An exposed phenylalanine, next to a tyrosine on a small β-sheet, was the landmark of this site on large ribosomal subunit protein uL18 from Lactobacillus delbrueckii subsp. bulgaricus. Alongside the sheet ran a helix rich in arginine and lysine.

Target sequence: MISKPDKNKLRLKRHRRVRGKISGTAERPRLSVFRSNTNIYAQLIDDVAGVTLASASTLDKSVSKDATKVEQAQAVGKAIAEAGKAKGITEVVFDRGGYIYHGRVKALADAARENGLEF

The starting design was a 94-residue, two-helix minibinder: SPEEEELDELEREMDRTYDEYQAEQARFKDEYDDSERNIERARERGAGDDELRRLFAELERIFERYNQSTREYWREEERYERRLDEIERRAARQ

Structure prediction before any mutation:
């Protein structure tokens, strides 16, 4: 045989394609983060059942628009953790949604951990 | 070889699937932005509870479609992985 597929090349293509898959369950929901230009959203998702178990965002009236963007993200992290705990959720799978783990996304995640979610 | 041709076609197919997924995700961002503006304008006007409830329900539907799109893409990734493994196993037996 003159040529065979390069196994390292195939592994590299495969790695790039499947990286980042993060599915939630009822017992370990996916903590999903979405960031718009002006708001940040968090959801606890059971991907098996296809339902959102809890949600929080800076659109909530309880989140002060006068606070810094980082402080608003912290409030959302606290809120989603409290909503999760109210439903008996402690363990989650974090999905940063393609965002860099920094700034508002990091602030949300840190606050969620500080308020009882494990990930 | 036939396996090399299969792998090339599989990669092109997955590249198209990925590009379509990314375009769909970008469209959801526009829908979020529009929905956020609608909610903000309604609050500025002092809209009643019924209007705000309808607007938040629209935003919830956008999230539901976004999450469904994500899960559909994950299923395509699983299908790609299985087909890749199958091709690799066949090539290894030769």
């Amino acid at each position: 045989m003159i040529s065979k597929p390069d196994k390292n090349k195939l592994r590299l293509k495969r790695h790039r394609r499947v990286r980042g898959k993060i599915s939630g369950t009822a017992e370990r929901p996916r903590l999903s983060v979405f960031r718009s230009n002006t708001n940040i959203y968090a959801q606890l998702i059971d991907d098996v059942a296809g339902v959102t178990l809890a949600s929080a965002s800076t659109l909530d009236k309880s989140v002060s628009k006068d606070a810094t963007k980082v402080e608003q993200a912290q409030a959302v992290g606290k809120a989603i953790a409290e909503a999760g705990k109210a439903k008996g959720i402690t363990e989650v799978v974090f999905d940063r949604g393609g965002y860099i783990y920094h700034g508002r996304v990091k602030a949300l995640a840190d606050a969620a951990r500080e308020n009882g979610l494990e990930f | 070889s036939p396996e090399e041709e299969e792998l090339d076609e599989l990669e092109r197919e997955m590249d198209r699937t990925y590009d379509e997924y990314q375009a769909e995700q970008a469209r959801f961002k526009d829908e979020y932005d529009d929905s956020e503006r609608n909610i903000e304008r309604a609050r500025e006007r002092g809209a009643g509870d019924d209007e705000l409830r309808r607007l938040f329900a629209e935003l919830e539907r956008i999230f539901e479609r976004y999450n469904q799109s994500t899960r559909e893409y994950w299923r395509e990734e699983e299908r790609y992985e299985r087909r890749l493994d199958e091709i690799e196993r066949r090539a290894a037996r030769q």

Every structure and binding outcome here came from computation, and none was measured. At each step, a script made substitutions in the parent sequence, meaning the best design up to that point.

## Step 1: Y32F+R43H+E88D

In this model, Y32F+R43H+E88D left binding no better or worse, so the parent sequence stayed. Binder Phe32 lay against target Phe34 as the tyrosine had, suggesting the hydroxyl was dispensable. Binder His43 gave up arginine's hydrogen bond to the target Leu59 backbone, though binder Ile39 gained contact with that leucine. Position 88 had no stable partner either way.

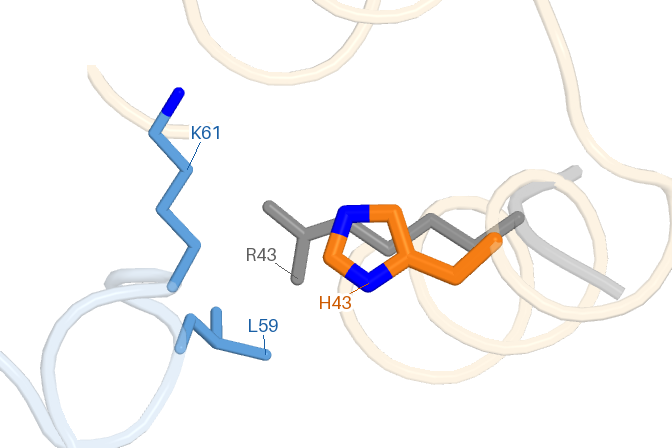
R43H beside target Leu59 and Lys61, with the old side chain gray, the new one orange and target residues blue. In every panel, a dashed line is a polar contact in that particular model; the text counts only contacts that most of the models share.

## Step 2: L10V+E77T+Y80F

With L10V+E77T+Y80F, predicted affinity was retained, and the parent sequence stood. On the binder's second helix, Thr77 lost glutamate's contact with target Val18, and Phe80 lost a faint touch on target Arg14. Binder position 10 remained off the interface.

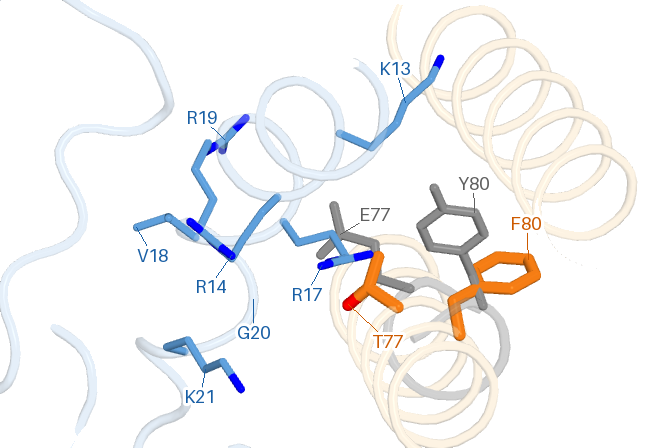
E77T and Y80F near target Arg14, Arg17 and Val18.

## Step 3: E11Y+N67T+D85S

E11Y+N67T+D85S appeared to impair predicted binding severely and was dropped. The variant could not be placed reliably on the target. Binder Asn67 had hydrogen-bonded to target Gln43, whereas Glu11 had only grazed the target and Asp85 had no lasting contact. A β-branched threonine may have broken that bond, but it was not tested alone.

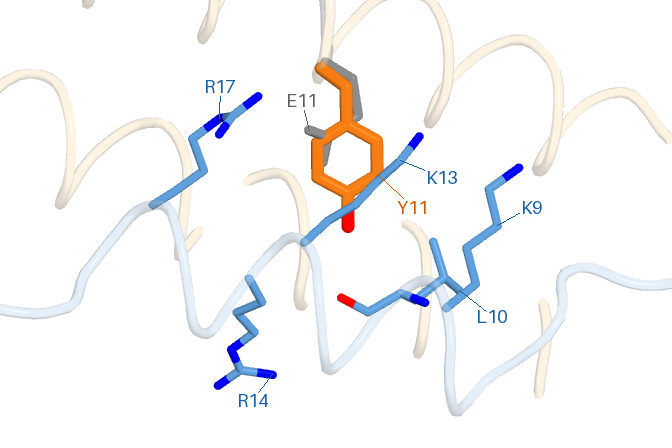
E11Y laid onto the earlier pose, near target Lys13 and Arg17.

## Step 4: R71N+Y80W+E88I

Introducing R71N+Y80W+E88I was predicted to lower binding sharply, and it was discarded. No dependable complex emerged. Of the three binder residues, only Arg71 had been firmly engaged, through a salt bridge with target Asp47. Short, neutral asparagine could not supply that pairing, although the other substitutions may also have contributed.

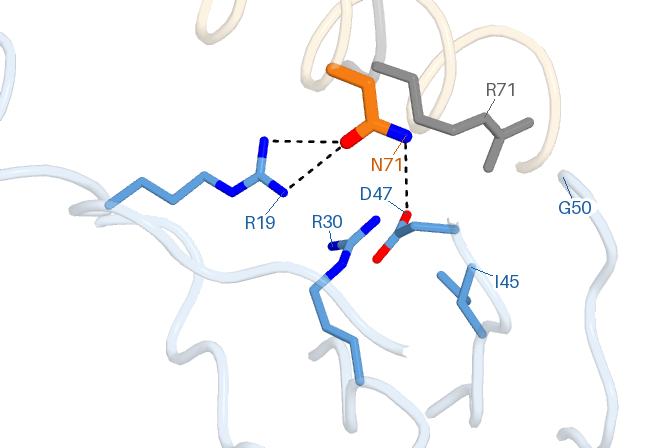
R71N with target Arg30, Asp47 and Gly50.

## Step 5: E81D+L84F

In this binder, E81D+L84F did not alter computed binding appreciably and was not adopted. The shorter binder Asp81 no longer reached target Val18, while the larger Phe84 kept leucine's contact with target Arg14 and added Arg11. The loss and gain may have balanced.

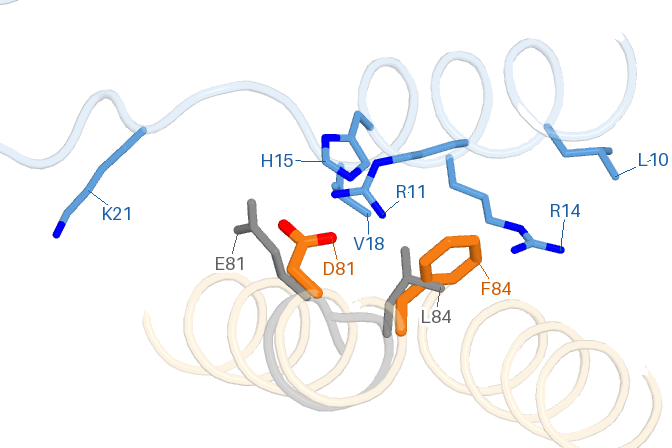
L84F and E81D facing target Arg11, Arg14 and Val18.

## Step 6: F56A+Y66W+E78K

F56A+Y66W+E78K was a setback for predicted binding, leaving the parent sequence in place. With the variant's placement uncertain, only the old contacts offered clues. Binder Ala56 removed a ring that had rested on target Leu59, Lys78 reversed a charge paired with target Lys21, and Trp66 added bulk near target Phe34. Any of them could have mattered.

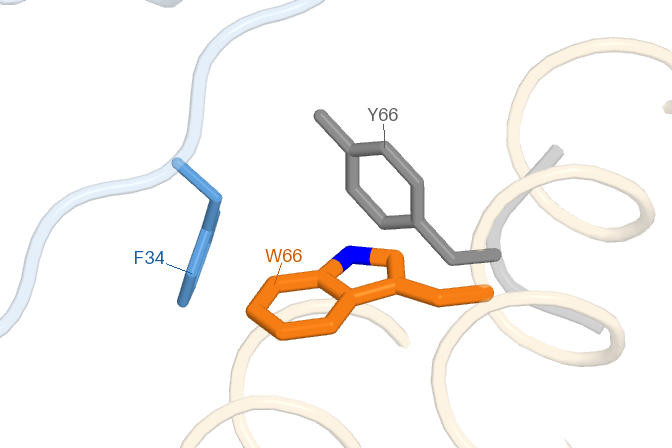
Y66W next to target Phe34.

## Step 7: L7Y+E11M+Y66R

In the model, L7Y+E11M+Y66R left the binder better at binding, and it became the parent sequence. Binder Tyr7 hydrogen-bonded to the target Leu10 backbone and lay against target Leu10, Lys13 and Arg14. Binder Met11 met target Lys13 and Arg17, and binder Arg66 settled on target Phe34.

All three old residues had made only glancing contact. Covering the hydrocarbon stems of the basic side chains plausibly helped, but the pose also shifted, and no substitution was isolated.

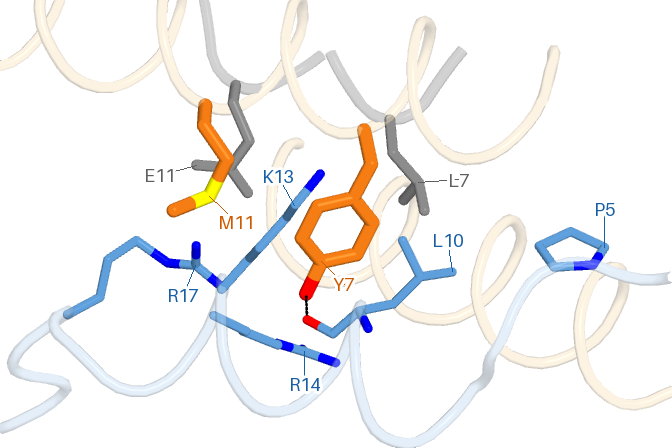
L7Y and E11M along target Leu10, Lys13, Arg14 and Arg17.

## Step 8: S1A+F56Y+E78M

With S1A+F56Y+E78M, predicted affinity diminished, so the variant was set aside. Binder Tyr56 still contacted target Leu59, and Ala1 lost only a slight touch on target Pro5. The clearest loss was binder Glu78's salt bridge to target Lys21, a possible cause since methionine carries no charge.

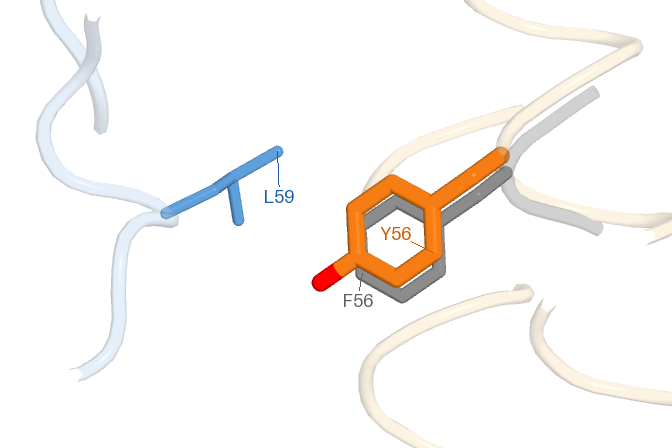
F56Y against target Leu59.

## Step 9: M14Y+D33E

M14Y+D33E appeared to improve modelled binding and was carried forward. The direct contacts did not explain why: binder Tyr14 touched target Arg17 less than methionine had, and Glu33 simply kept a hydrogen bond to target Asn37. Elsewhere, binder Tyr18 and Lys29 picked up target Arg17 and Phe34, respectively.

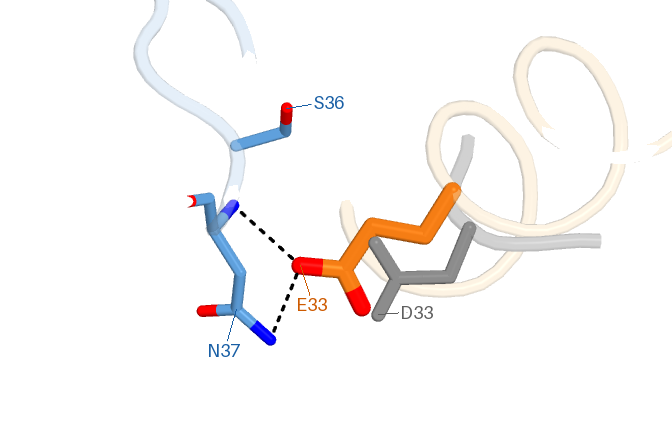
D33E beside target Ser36 and Asn37.

## Step 10: Y32I+Y73W

Introducing Y32I+Y73W was predicted to raise binding, and both entered the parent sequence. Binder Tyr32 had contacted only target Phe34, whereas Ile32 reached Tyr41 too, suggesting that a compact hydrophobe suited the paired rings. Binder position 73 had no stable contact before or after, though an indirect effect remained possible. The pose shifted, taking binder Tyr7 off target Leu10 and Arg14.

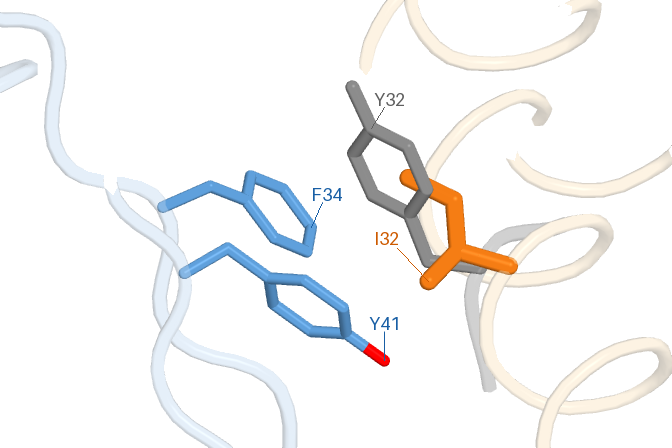
Y32I with target Phe34 and Tyr41.

## Step 11: M11L+A91M

In this binder, M11L+A91M left predicted binding about the same and was not kept. As the pose moved, binder position 11 traded target Asn8 for Leu10, Arg11 and Arg14, while position 91 stayed unengaged. Broader contact alone brought no evident benefit.

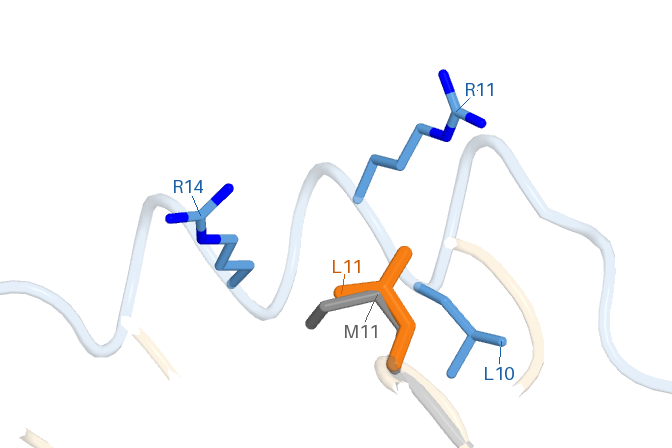
M11L near target Leu10, Arg11 and Arg14, with the old binder laid onto the new pose.

## Step 12: M11E+W74H

M11E+W74H was a setback for computed binding and was rejected. Binder Trp74 had spread across target Arg19, Ile22, Ser23, Arg30 and Asp47, but the smaller histidine only brushed Ile22. In the shifted pose, binder Glu11 left target Asn8 and formed a salt bridge with Arg16, apparently too little to replace the indole's broad surface.

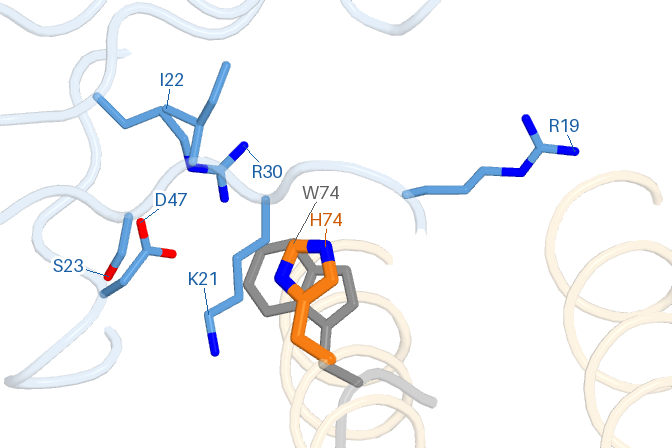
W74H among target Arg19, Ile22, Ser23, Arg30 and Asp47.

## Step 13: R71I+W74E

In the model, R71I+W74E left the binder worse at binding, and the parent sequence held. Binder Ile71 lost the salt bridge to target Asp47, and Glu74 exchanged tryptophan's wide footprint for a faint touch on target Lys21. The pose shifted as well. An acid near basic residues seemed a poor trade for those interactions, though the two effects were not separated.

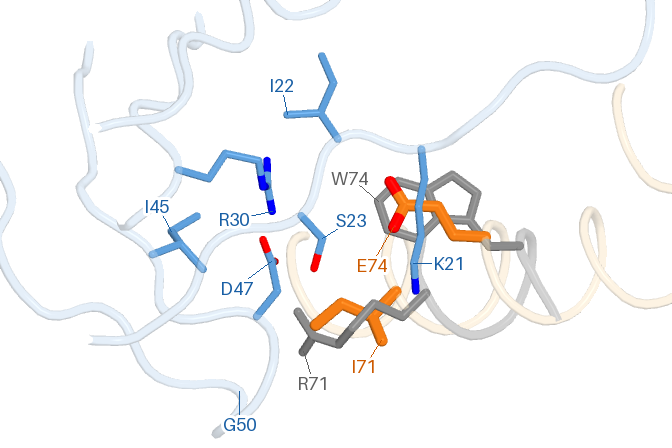
W74E and R71I near target Lys21, Ile22, Arg30 and Asp47.

## Step 14: E36Y+E77K+L84M

With E36Y+E77K+L84M, predicted affinity fell steeply, and nothing was carried forward. Binder Glu36 had hydrogen-bonded to target Ser36, Thr38, Asn39 and Tyr41. In a different pose, tyrosine merely leaned on target Phe34 and Tyr41. Binder Lys77 lost light contact with the basic helix, and Met84 moved from target Leu12 to Arg14. Losing the polar network was a likely cause, perhaps compounded by charge repulsion.

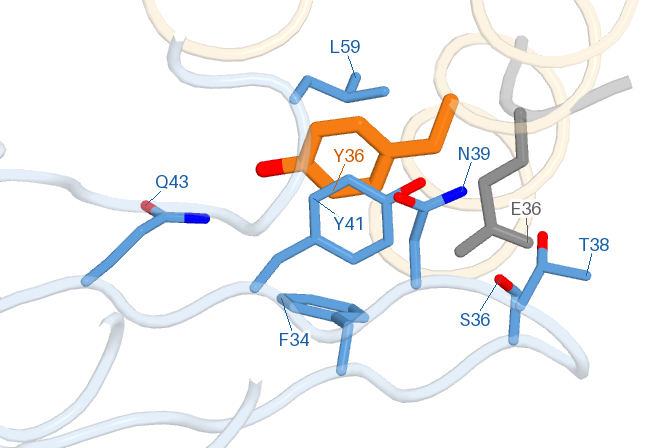
E36Y with target Phe34, Ser36, Thr38, Asn39 and Tyr41.

## Step 15: Y18E+E33D+E77D

Y18E+E33D+E77D appeared to improve predicted binding and became the parent sequence. Where binder Tyr18 had rested on target His15, glutamate hydrogen-bonded to it and formed a salt bridge with target Arg11. Binder Asp77 turned glancing contacts into packing against target His15 and a salt bridge with Arg19. Binder Asp33 preserved the hydrogen bonds to target Asn37. Better charge pairing along the basic helix was a reasonable explanation for the joint gain.

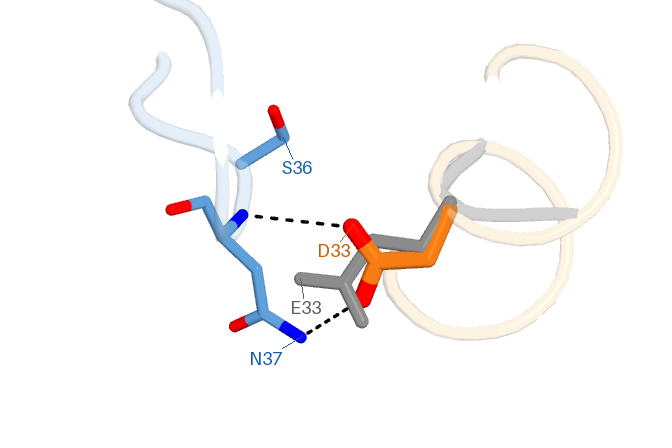
E33D beside target Ser36 and Asn37.

## Step 16: F63M+D77G

Introducing F63M+D77G was expected to lower binding, so it was dropped. Binder Met63 retained phenylalanine's contacts with target Phe34 and Tyr41 but lost Gln43. Binder Gly77 had no side chain to offer target His15 or Arg19, and may also have loosened its own helix.

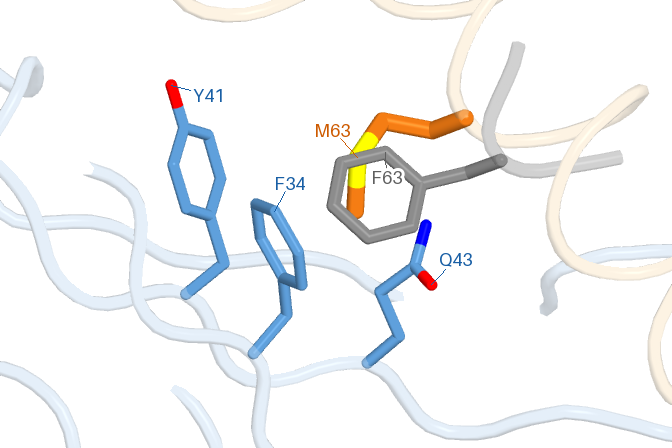
F63M against target Phe34, Tyr41 and Gln43.

## Step 17: E18L+K29E+E36D

In this binder, E18L+K29E+E36D greatly reduced modelled binding and was discarded. Binder Leu18 lost target Arg11 and His15, while Glu29 stayed on target Phe34 but lost lysine's bond to Asn37. The shorter binder Asp36 no longer bonded to target Thr38. The pose shifted, and binder Asp33 also lost its bonds to target Asn37. New salt bridges near the binder's N-terminus apparently could not compensate.

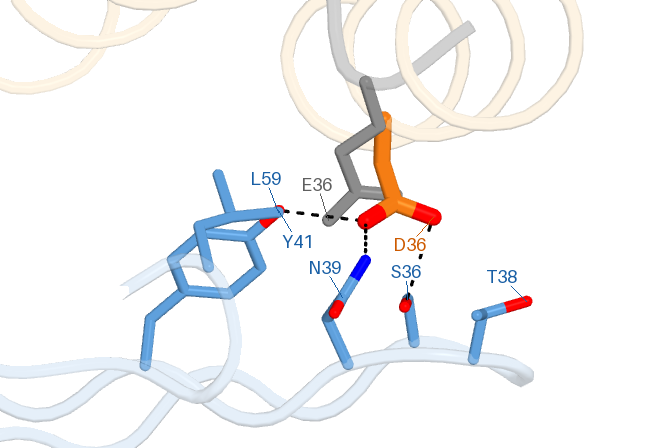
E36D among target Ser36, Thr38, Asn39 and Tyr41.

## Step 18: K29L+E78D

K29L+E78D was a neutral change for predicted binding, and the parent sequence remained. Binder Leu29 kept target Phe34 and exchanged the Asn37 hydrogen bond for contact with Ser36. Binder position 78 went from touching target Arg19 to a salt bridge with Lys21. Lysine's hydrogen bond thus seemed replaceable, at least with new salt bridges forming here and elsewhere.

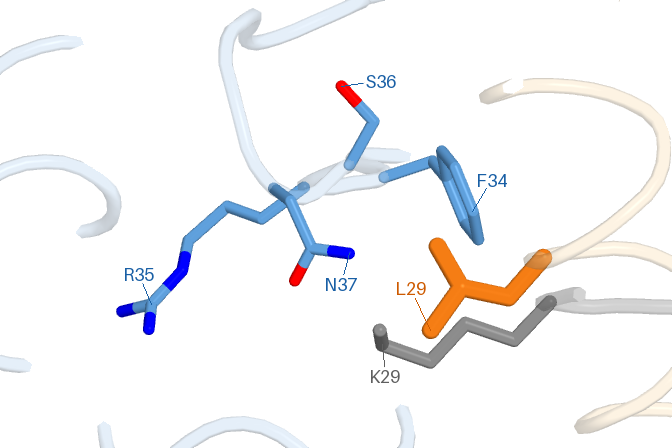
K29L near target Phe34, Ser36 and Asn37.

## What the predictions favored

The best design came from step 15 and was predicted to bind far better than the start. It carried L7Y+E11M+M14Y+Y18E+Y32I+Y66R+Y73W+E77D, with position 33 back at aspartate.

Final sequence: SPEEEEYDELMREYDRTEDEYQAEQARFKDEIDDSERNIERARERGAGDDELRRLFAELERIFERRNQSTREWWREDERYERRLDEIERRAARQ

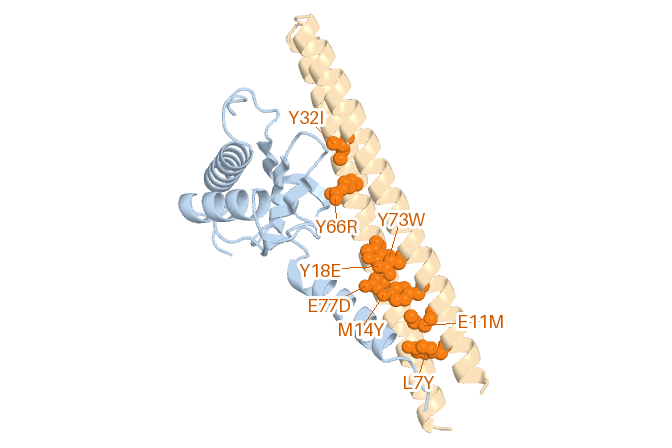
The final complex, with the target pale blue, the binder pale orange and side chains that differ from the start as orange spheres.

On the sheet, the predictions favored hydrophobic cover for target Phe34 and Tyr41, supplied by binder Ile32 and Phe63 with Arg66 alongside. Around that patch they favored well-placed polar groups: binder Glu36 for the target loop around Thr38, either acid at binder position 33 for target Asn37, and binder Asn67 for target Gln43.

Further along, they favored a broad aromatic at binder position 74, next to Arg71 paired with target Asp47. The target's basic helix was best served by acids that reached a partner, notably binder Glu18 and Asp77. Binder Tyr7 and Met11 added packing near the target's N-terminus, although their partners varied with the pose.

The changes to avoid, by these predictions, were replacing binder Glu36, Asn67 or Arg71, shrinking Trp74, and stripping paired acids from positions 18 and 77. Each was made together with other substitutions, so its individual cost remained an inference.